Designing a Nanobody for a Mixed Helical Surface on a Terminase

A binder for this site must solve two chemical problems at once. The target is a terminase from Comamonadaceae, a member of the family of enzymes that package viral DNA, and the surface in question is built mostly from helices. Nonpolar residues such as Leu147, Met173, Leu177 and Leu202 lie close to acids (Glu154, Asp157, Glu194) and bases (Lys151, Arg205). Greasy side chains suit the first group, while the second calls for charged or polar partners. All structures and binding effects described here are computed, not measured, and whether any design really binds is unknown.

Target: MMNSPFMQHMARVSAEREAITSGGGPMSGSAYEMVLAQLYEHTQTLKAIQSVERKVEVKRGMLADYSAYLEGVLAADTGAADQVVTTLMVWHIDAASYDTALQLADYIVRHKLSLPDRFERNVATLLVEEFGEAALKGRMEPGEAGLILAKVAEMTDPLDAHDQARAKLYKAMGYALADRLQDAESDYKTLSLEQAQGAHALLTRALELHAQIGVKKDLERLERRVKELTPPDPST

The binder is a nanobody, a single antibody domain that makes contact mainly through three loops, CDR1 to CDR3. Its residues are numbered sequentially along the chain.

Starting binder: EVQLVESGGGLVQTGDSLRLSCAASGSDAVFLSAAWFRQAPGKQRELVARVFIFGSQKYADFAKVRFTISRDTAKQTVYLQMSSLRPEDTAVYYCAVGWFGRLYWGQGTQVTVSS

Predicted complex (target, then binder):
């Protein structure tokens, strides 16, 4: 679909005005209804695709169609209940568009918006699980993962999430700190004391939340590294 | 048990600098975040600066230019470097550290900036 700069500006302005008019209530208006109809059609298109890889590629091509609308809603910052915003947050995660996903997540969390019922998880559980999984599966650039995951942890730390899902986030954060995301075969022998202690704390917490998270060997290696870097205490 | 001890406060003049320190003692726990807050008489406690385990930092608007937070992990110490101090900066400054949904607070250190 071709969108002129003028059409994009008008879409943004209309979305902003409708969000202001809706206030903290349900999102409403003709711009919202048009974008919601587009969301329905795109959802049907995606449901017809069997390949996960192809679905992600098609989804990535769809994101630009929502940019002006999302910009307008974010600018208004009113927290109107909005199925487009919540769905597009998830689609941006799936498409590895993490900067936009984090902006939408911040908006959703600050305004306590709920995900559509079809996702069957609360926002906090979805965030910790999907970002954690993305990092662990190598979908994040290793040099950026630590910052992305730290932002997710900050926003979700006070929130209630399923233990198994949060364990994925802590595992991913520990691996990011320990440079494990870019080196799956790491023996941790190059880590600083800060990296080793921080990773050990994060992976220990992940194991406490989910015994099957698969970090016991990592913890043993990190413990050895900490001992290598910590002189014996002569006072003990 | 984790204990936080702030130091470095005192009476200074407008334009002076101070460096606040917060030493963590106790267990070998690693903190996900460390922060400085302040509370002036009759006002709510407010964030001054925070640093996260991966090094990202957040500052209140009044602090962005004049204050710098840092940490020394080897010494388990968090610092707040304050420069160009103003009478409006007069407050009790509190160190706080966050770990897995818990927030631990120090007892506070007084900073008084005279005109």
């Amino acid at each position: 679909m071709m969108n002129s700069p003028f059409m994009q500006h008008m879409a943004r302005v209309s979305a902003e005005r409708e969000a202001i008019t809706s206030g903290g209530g349900p999102m409403s208006g003709s711009a919202y209804e048009m974008v919601l109809a587009q969301l329905y059609e795109h959802t049907q298109t995606l449901k017809a695709i069997q390949s996960v890889e192809r679905k992600v590629e098609v989804k990535r091509g769809m994101l630009a169609d929502y940019s002006a609308y999302l910009e307008g809603v974010l600018a208004a910052d009113t927290g109107a209940a909005d199925q487009v915003v919540t769905t597009l947050m998830v689609w941006h995660i799936d498409a590895a568009s993490y900067d936009t996903a984090l902006q939408l997540a911040d908006y959703i969390v600050r305004h306590k918006l709920s995900l559509p019922d079809r996702f069957e998880r609360n926002v906090a559980t979805l965030l910790v699980e999907e970002f954690g999984e993305a990092a662990l599966k190598g979908r994040m650039e290793p040099g950026e993962a630590g910052l992305i995951l730290a932002k997710v942890a900050e926003m979700t730390d006070p929130l209630d999430a399923h233990d198994q899902a949060r364990a994925k986030l802590y595992k991913a954060m520990g691996y990011a700190l320990a440079d494990r995301l870019q080196d799956a075969e790491s023996d941790y022998k190059t880590l600083s004391l800060e990296q080793a202690q921080g990773a050990h704390a994060l992976l220990t917490r992940a194991l406490e939340l989910h015994a099957q998270i698969g970090v016991k060997k990592d913890l043993e290696r990190l413990e050895r590294r900490v001992k290598e870097l910590t002189p014996p205490d002569p006072s003990t | 048990e984790v204990q936080l001890v702030e130091s470095g406060g005192g009476l200074v003049q407008t334009g002076d600098s101070l460096r606040l320190s917060c030493a963590a003692s106790g267990s070998d726990a690693v903190f996900l975040s460390a922060a400085w807050f302040r509370q002036a008489p009759g006002k709510q406690r407010e964030l001054v600066a925070r640093v996260f385990i991966f090094g990202s930092q957040k500052y209140a608007d009044f602090a962005k230019v004049r204050f710098t937070i840092s940490r020394d992990t080897a010494k388990q110490t968090v610092y707040l470097q304050m420069s160009s101090l103003r009478p409006e900066d007069t407050a009790v400054y509190y160190c706080a550290v966050g770990w897995f949904g818990r927030l631990y607070w120090g007892q506070g250190t007084q900073v008084t900036v005279s005109s």

The first design changes Ser56, in CDR2, to asparagine. Upon Ser56Asn, the complex with the target is predicted to form far more readily, and the change is kept. Ser56 only just reaches the target's Leu147, whereas Asn56 rests firmly against it, perhaps because asparagine is the larger residue. The model loses a hydrogen bond from the backbone of binder Gly101 to target Asp157, evidently without overall harm.

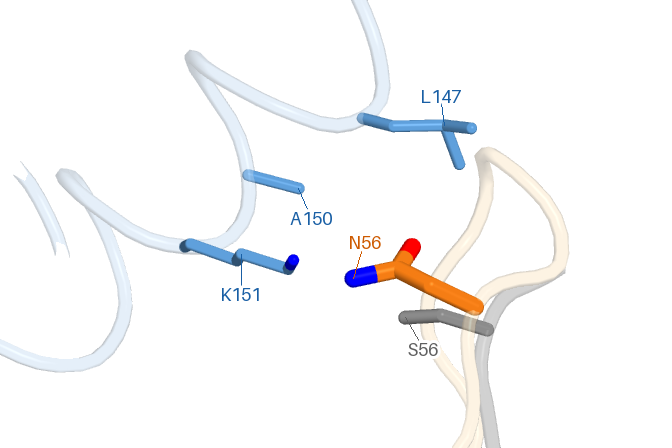
Ser56Asn beside target residues Leu147, Ala150 and Lys151, with the old side chain gray, the new one orange and the target's residues blue. Each close-up shows one of several predicted models, with close polar atoms joined by dashes; the text goes by what most predictions agree on, which may be fewer bonds.

The next design replaces Trp99, in CDR3, with alanine. Trp99Ala likely leaves complex formation unaffected, so the running best stands. The tryptophan lies against the target's Ala201, and the small alanine has no steady contact. Binder Val30 now touches Ala201 instead, which may offset the loss.

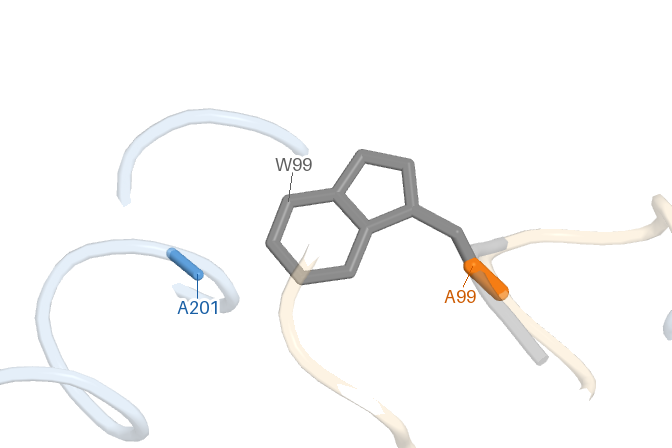
Trp99Ala near target residue Ala201.

Phe100, also in CDR3, is then changed to tyrosine. In silico, Phe100Tyr should lower affinity for the target, and it is not carried forward. Phe100 covers the target's Tyr170, Ala201, Leu202 and Arg205. Tyr100 keeps Arg205 and gains a hydrogen bond to the backbone of Ala201, but it gives up Tyr170 and Leu202. The added polar group probably does not repay the lost nonpolar contact.

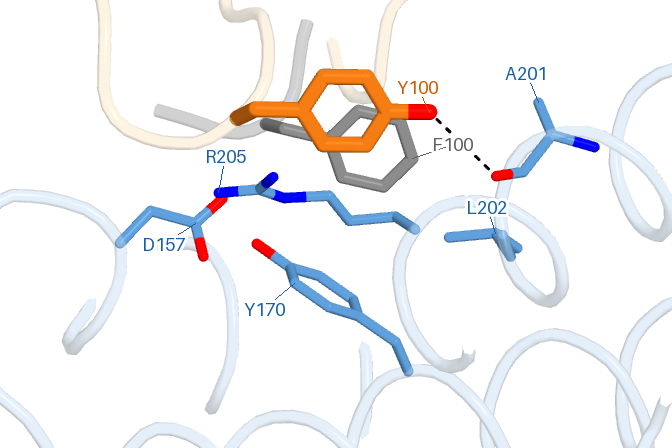
Phe100Tyr with target residues Asp157, Tyr170, Ala201, Leu202 and Arg205.

Attention moves to CDR2, where Phe54 becomes leucine. Judged against the running best, the Phe54Leu variant's predicted hold on the target is neither firmer nor looser, and Phe54 stays. It sits among the target's Gly146, Ala150, Met173, Ala176 and Leu177. Leu54 keeps all of these but Ala176 and adds Leu149, as might be expected of another sizable nonpolar side chain.

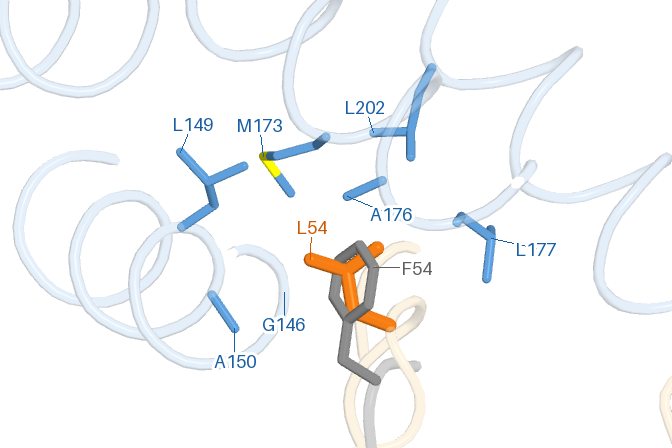
Phe54Leu among target residues Gly146, Leu149, Ala150, Met173, Ala176, Leu177 and Leu202.

Position 100 is tried again, this time as glutamine. With Phe100Gln, the binder appears, in the model, to bind the target far less tightly, and the change is dropped. The glutamine side chain cannot be placed with confidence, so its contacts are uncertain. An uncharged polar group is likely a poor substitute for an aromatic ring against Tyr170 and Leu202 of the target.

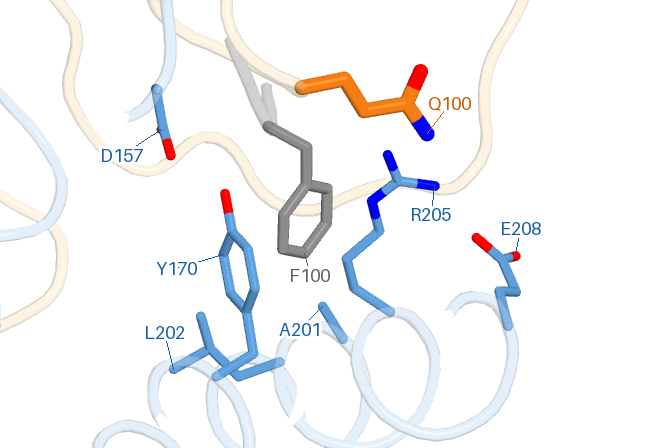
Phe100Gln with target residues Asp157, Tyr170, Ala201, Leu202, Arg205 and Glu208.

Phe54 is next exchanged for isoleucine. Summary for Phe54Ile: a neutral change by prediction, so phenylalanine remains. Ile54 holds on to the target's Gly146 and Ala150 but loses Met173, Ala176 and Leu177. Elsewhere, binder Ile53 picks up Gly198 and Leu202 while letting go of Leu177, and such exchanges may balance the account.

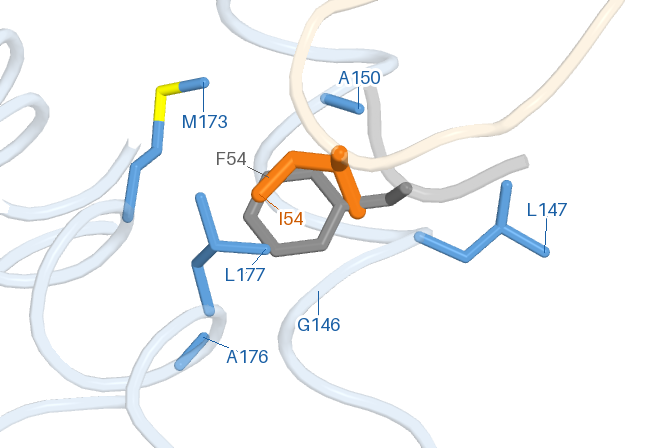
Phe54Ile among target residues Gly146, Leu147, Ala150, Met173, Ala176 and Leu177.

A larger aromatic residue, tryptophan, now takes the place of Phe100. Upon Phe100Trp, the complex with the target is predicted to form less readily, and the running best is unchanged. Trp100 still meets the target's Ala201, Leu202 and Arg205 but no longer touches Tyr170. Its extra bulk may fit this spot less well.

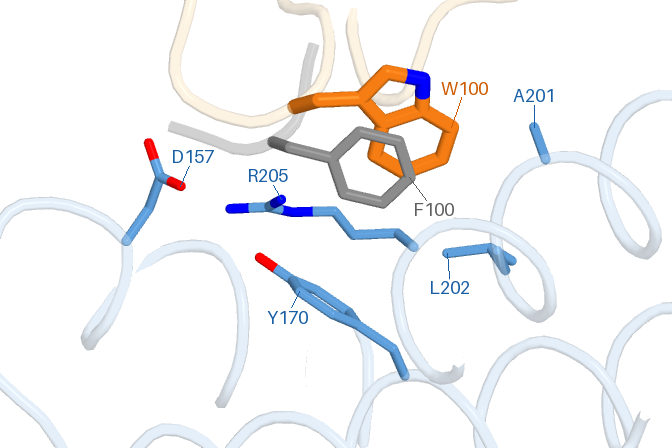
Phe100Trp with target residues Asp157, Tyr170, Ala201, Leu202 and Arg205.

The following design puts arginine at Gly98, in CDR3. Gly98Arg likely favors complex formation, a plain predicted gain, and it joins the running best. Glycine has no side chain to offer and makes no steady contact. Arg98 forms salt bridges with the target's Glu154 and Asp157, a natural match of opposite charges. Binder Ser33 also gains a hydrogen bond to Glu154, while binder Lys58 loses its salt bridge with that same acid.

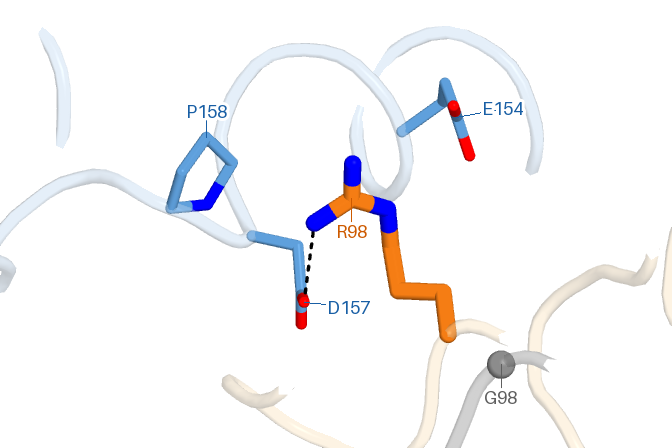
Gly98Arg facing target residues Glu154, Asp157 and Pro158.

With Arg98 in place, nearby Gly101 is changed to isoleucine. In silico, Gly101Ile should lower affinity for the target by a wide margin, and glycine is retained. The backbone of Gly101 makes a hydrogen bond to target Asp157; Ile101 loses it and scarcely meets that residue. The Ser33 bond to Glu154 goes too. A bulky side chain may disturb the loop here, though losing the Gly101 bond did not prevent the gain seen with Ser56Asn.

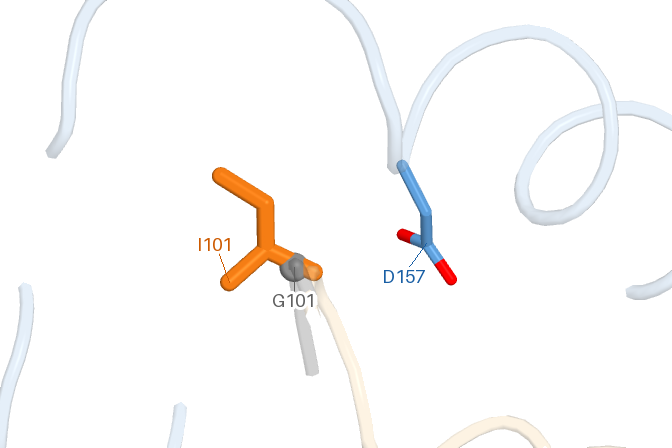
Gly101Ile near target residue Asp157.

Arg98 is now replaced by tyrosine. Judged against the running best, the Arg98Tyr variant's predicted hold on the target is much looser, and arginine stays. Tyr98 has no steady contact, so both salt bridges vanish, as do the hydrogen bonds from Ser33 and Gly101. Lys58 recovers its salt bridge with target Glu154, but that does not make up the difference. The likeliest reason is that tyrosine lacks arginine's positive charge.

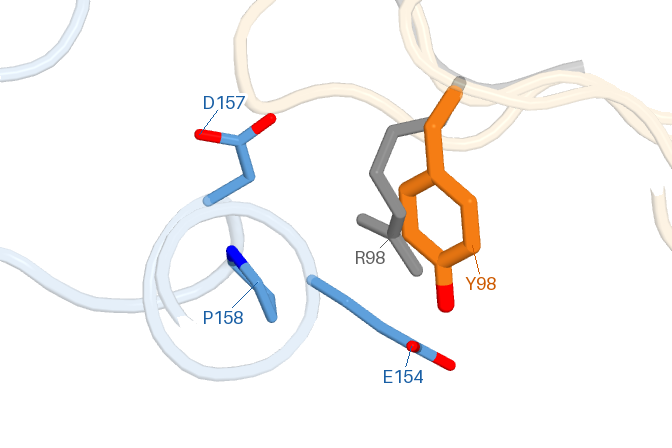
Arg98Tyr facing target residues Glu154, Asp157 and Pro158.

Lys58, in CDR2, has no steady contact in the running best, and here it becomes glutamate. With Lys58Glu, the binder appears, by prediction, to bind the target more tightly, and the change is kept. Glu58 comes only marginally into contact with the target's Lys151, but its negative charge should suit that base better than another lysine would. Binder Phe52 also gains contact with Leu147.

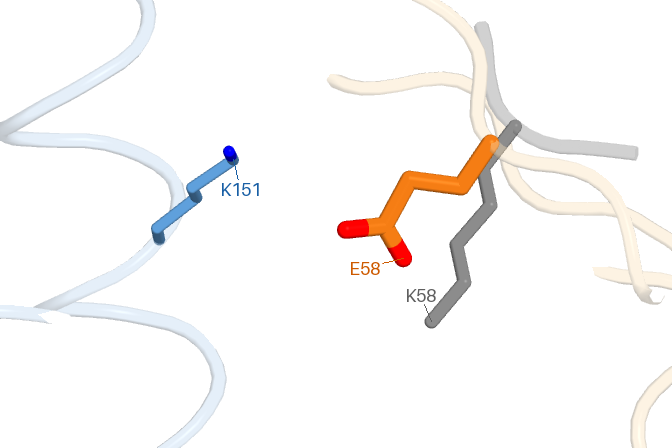
Lys58Glu near target residue Lys151.

Position 98 is revisited with valine. Summary for Arg98Val: a large predicted setback, and arginine is retained. Val98 makes no steady contact with the target, and the salt bridges to Glu154 and Asp157 disappear along with the Ser33 hydrogen bond. A nonpolar side chain cannot pair with these acids.

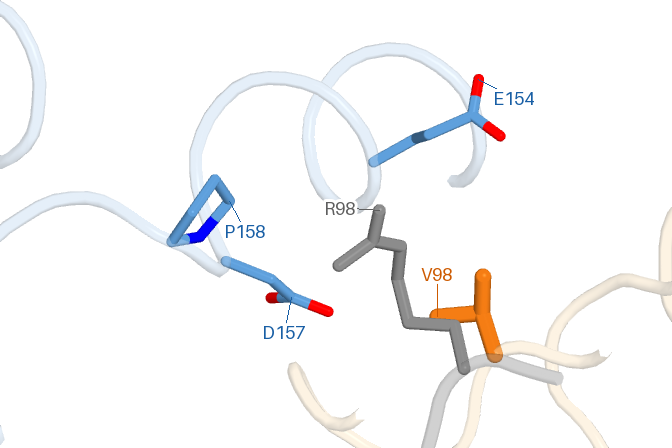
Arg98Val facing target residues Glu154, Asp157 and Pro158.

Three changes then come together: Ala29Thr and Ala34Met in CDR1, and Phe52Leu in CDR2. Upon this combination, the complex with the target is predicted to form more readily, and all three are carried forward. Neither CDR1 position has steady target contact before or after. Leu52 keeps the target's Ala150 and Glu154 and trades Leu147 for Lys151, while Asn56 gains a hydrogen bond to the backbone of Leu147. The contacts do not show which change is responsible.

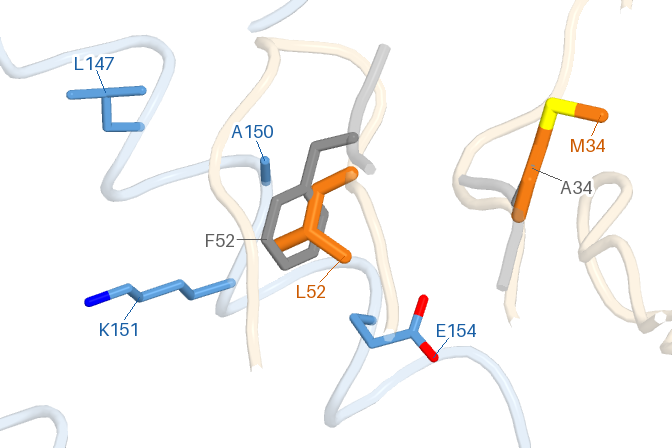
Phe52Leu and Ala34Met with target residues Leu147, Ala150, Lys151 and Glu154.

Asn56 is next changed to arginine. Asn56Arg likely disfavors complex formation, so asparagine stays. Arg56 gives up both the contact with target Leu147 and the hydrogen bond to its backbone, and lies against Lys151 instead. Two positive charges side by side are a probable cost, even though Glu58 now forms a salt bridge with that lysine.

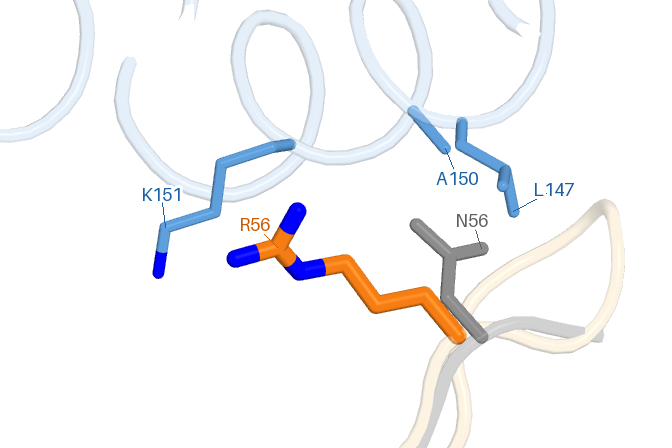
Asn56Arg with target residues Leu147, Ala150 and Lys151.

Another design gives position 100 a negative charge, with glutamate replacing Phe100. In silico, Phe100Glu should not alter affinity for the target, and phenylalanine is kept. Glu100 loses Tyr170 and Leu202 but forms a salt bridge with the target's Arg205. That gain may offset the lost nonpolar contact, and the nearby Glu208, of like charge, may limit it.

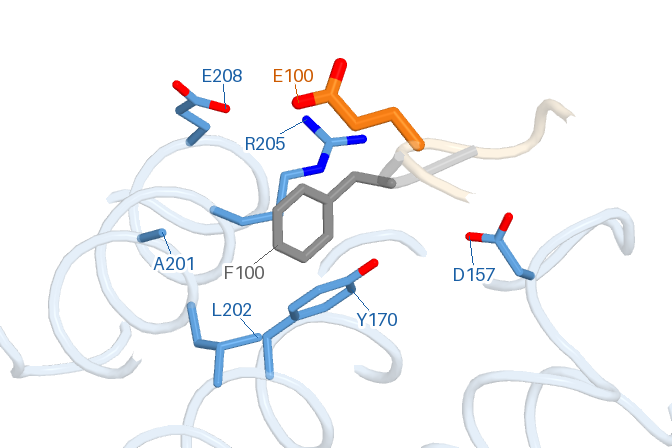
Phe100Glu with target residues Asp157, Tyr170, Ala201, Leu202, Arg205 and Glu208.

The overall best is therefore the design carrying Ser56Asn, Gly98Arg, Lys58Glu, Ala29Thr, Ala34Met and Phe52Leu, predicted to bind far better than the starting binder.

Best design: EVQLVESGGGLVQTGDSLRLSCAASGSDTVFLSMAWFRQAPGKQRELVARVLIFGNQEYADFAKVRFTISRDTAKQTVYLQMSSLRPEDTAVYYCAVRWFGRLYWGQGTQVTVSS

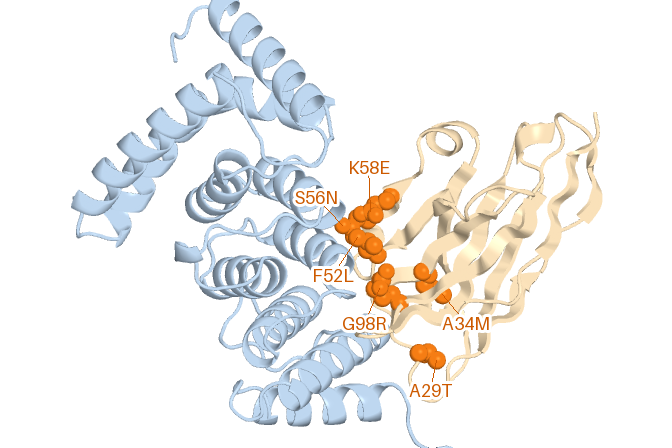
The whole complex, with the target pale blue, the binder pale orange and the side chains that differ from the start shown as orange spheres.

What does this target want from a binder? The predictions most clearly favor a positive charge at position 98, where arginine meets Glu154 and Asp157; glycine, tyrosine and valine all fare worse. At position 56 they favor asparagine, which suits Leu147 better than the smaller serine or the charged arginine. Position 58 favors glutamate over lysine near Lys151, though the contact is slight. Position 54 needs a sizable nonpolar side chain, and phenylalanine, leucine and isoleucine serve about equally well. Position 100 favors phenylalanine over tyrosine, tryptophan and especially glutamine, while glutamate, tried in a later background, matches it by pairing with Arg205. Gly101 is best left without a side chain, judging from isoleucine alone, and Trp99 appears dispensable. Leucine at position 52 is compatible with the best design, but its own share of the gain is unknown, as are those of Thr29 and Met34. What to avoid, on these predictions, is losing the positive charge facing the acids, placing one against Lys151, or putting an uncharged polar side chain over Tyr170 and Leu202.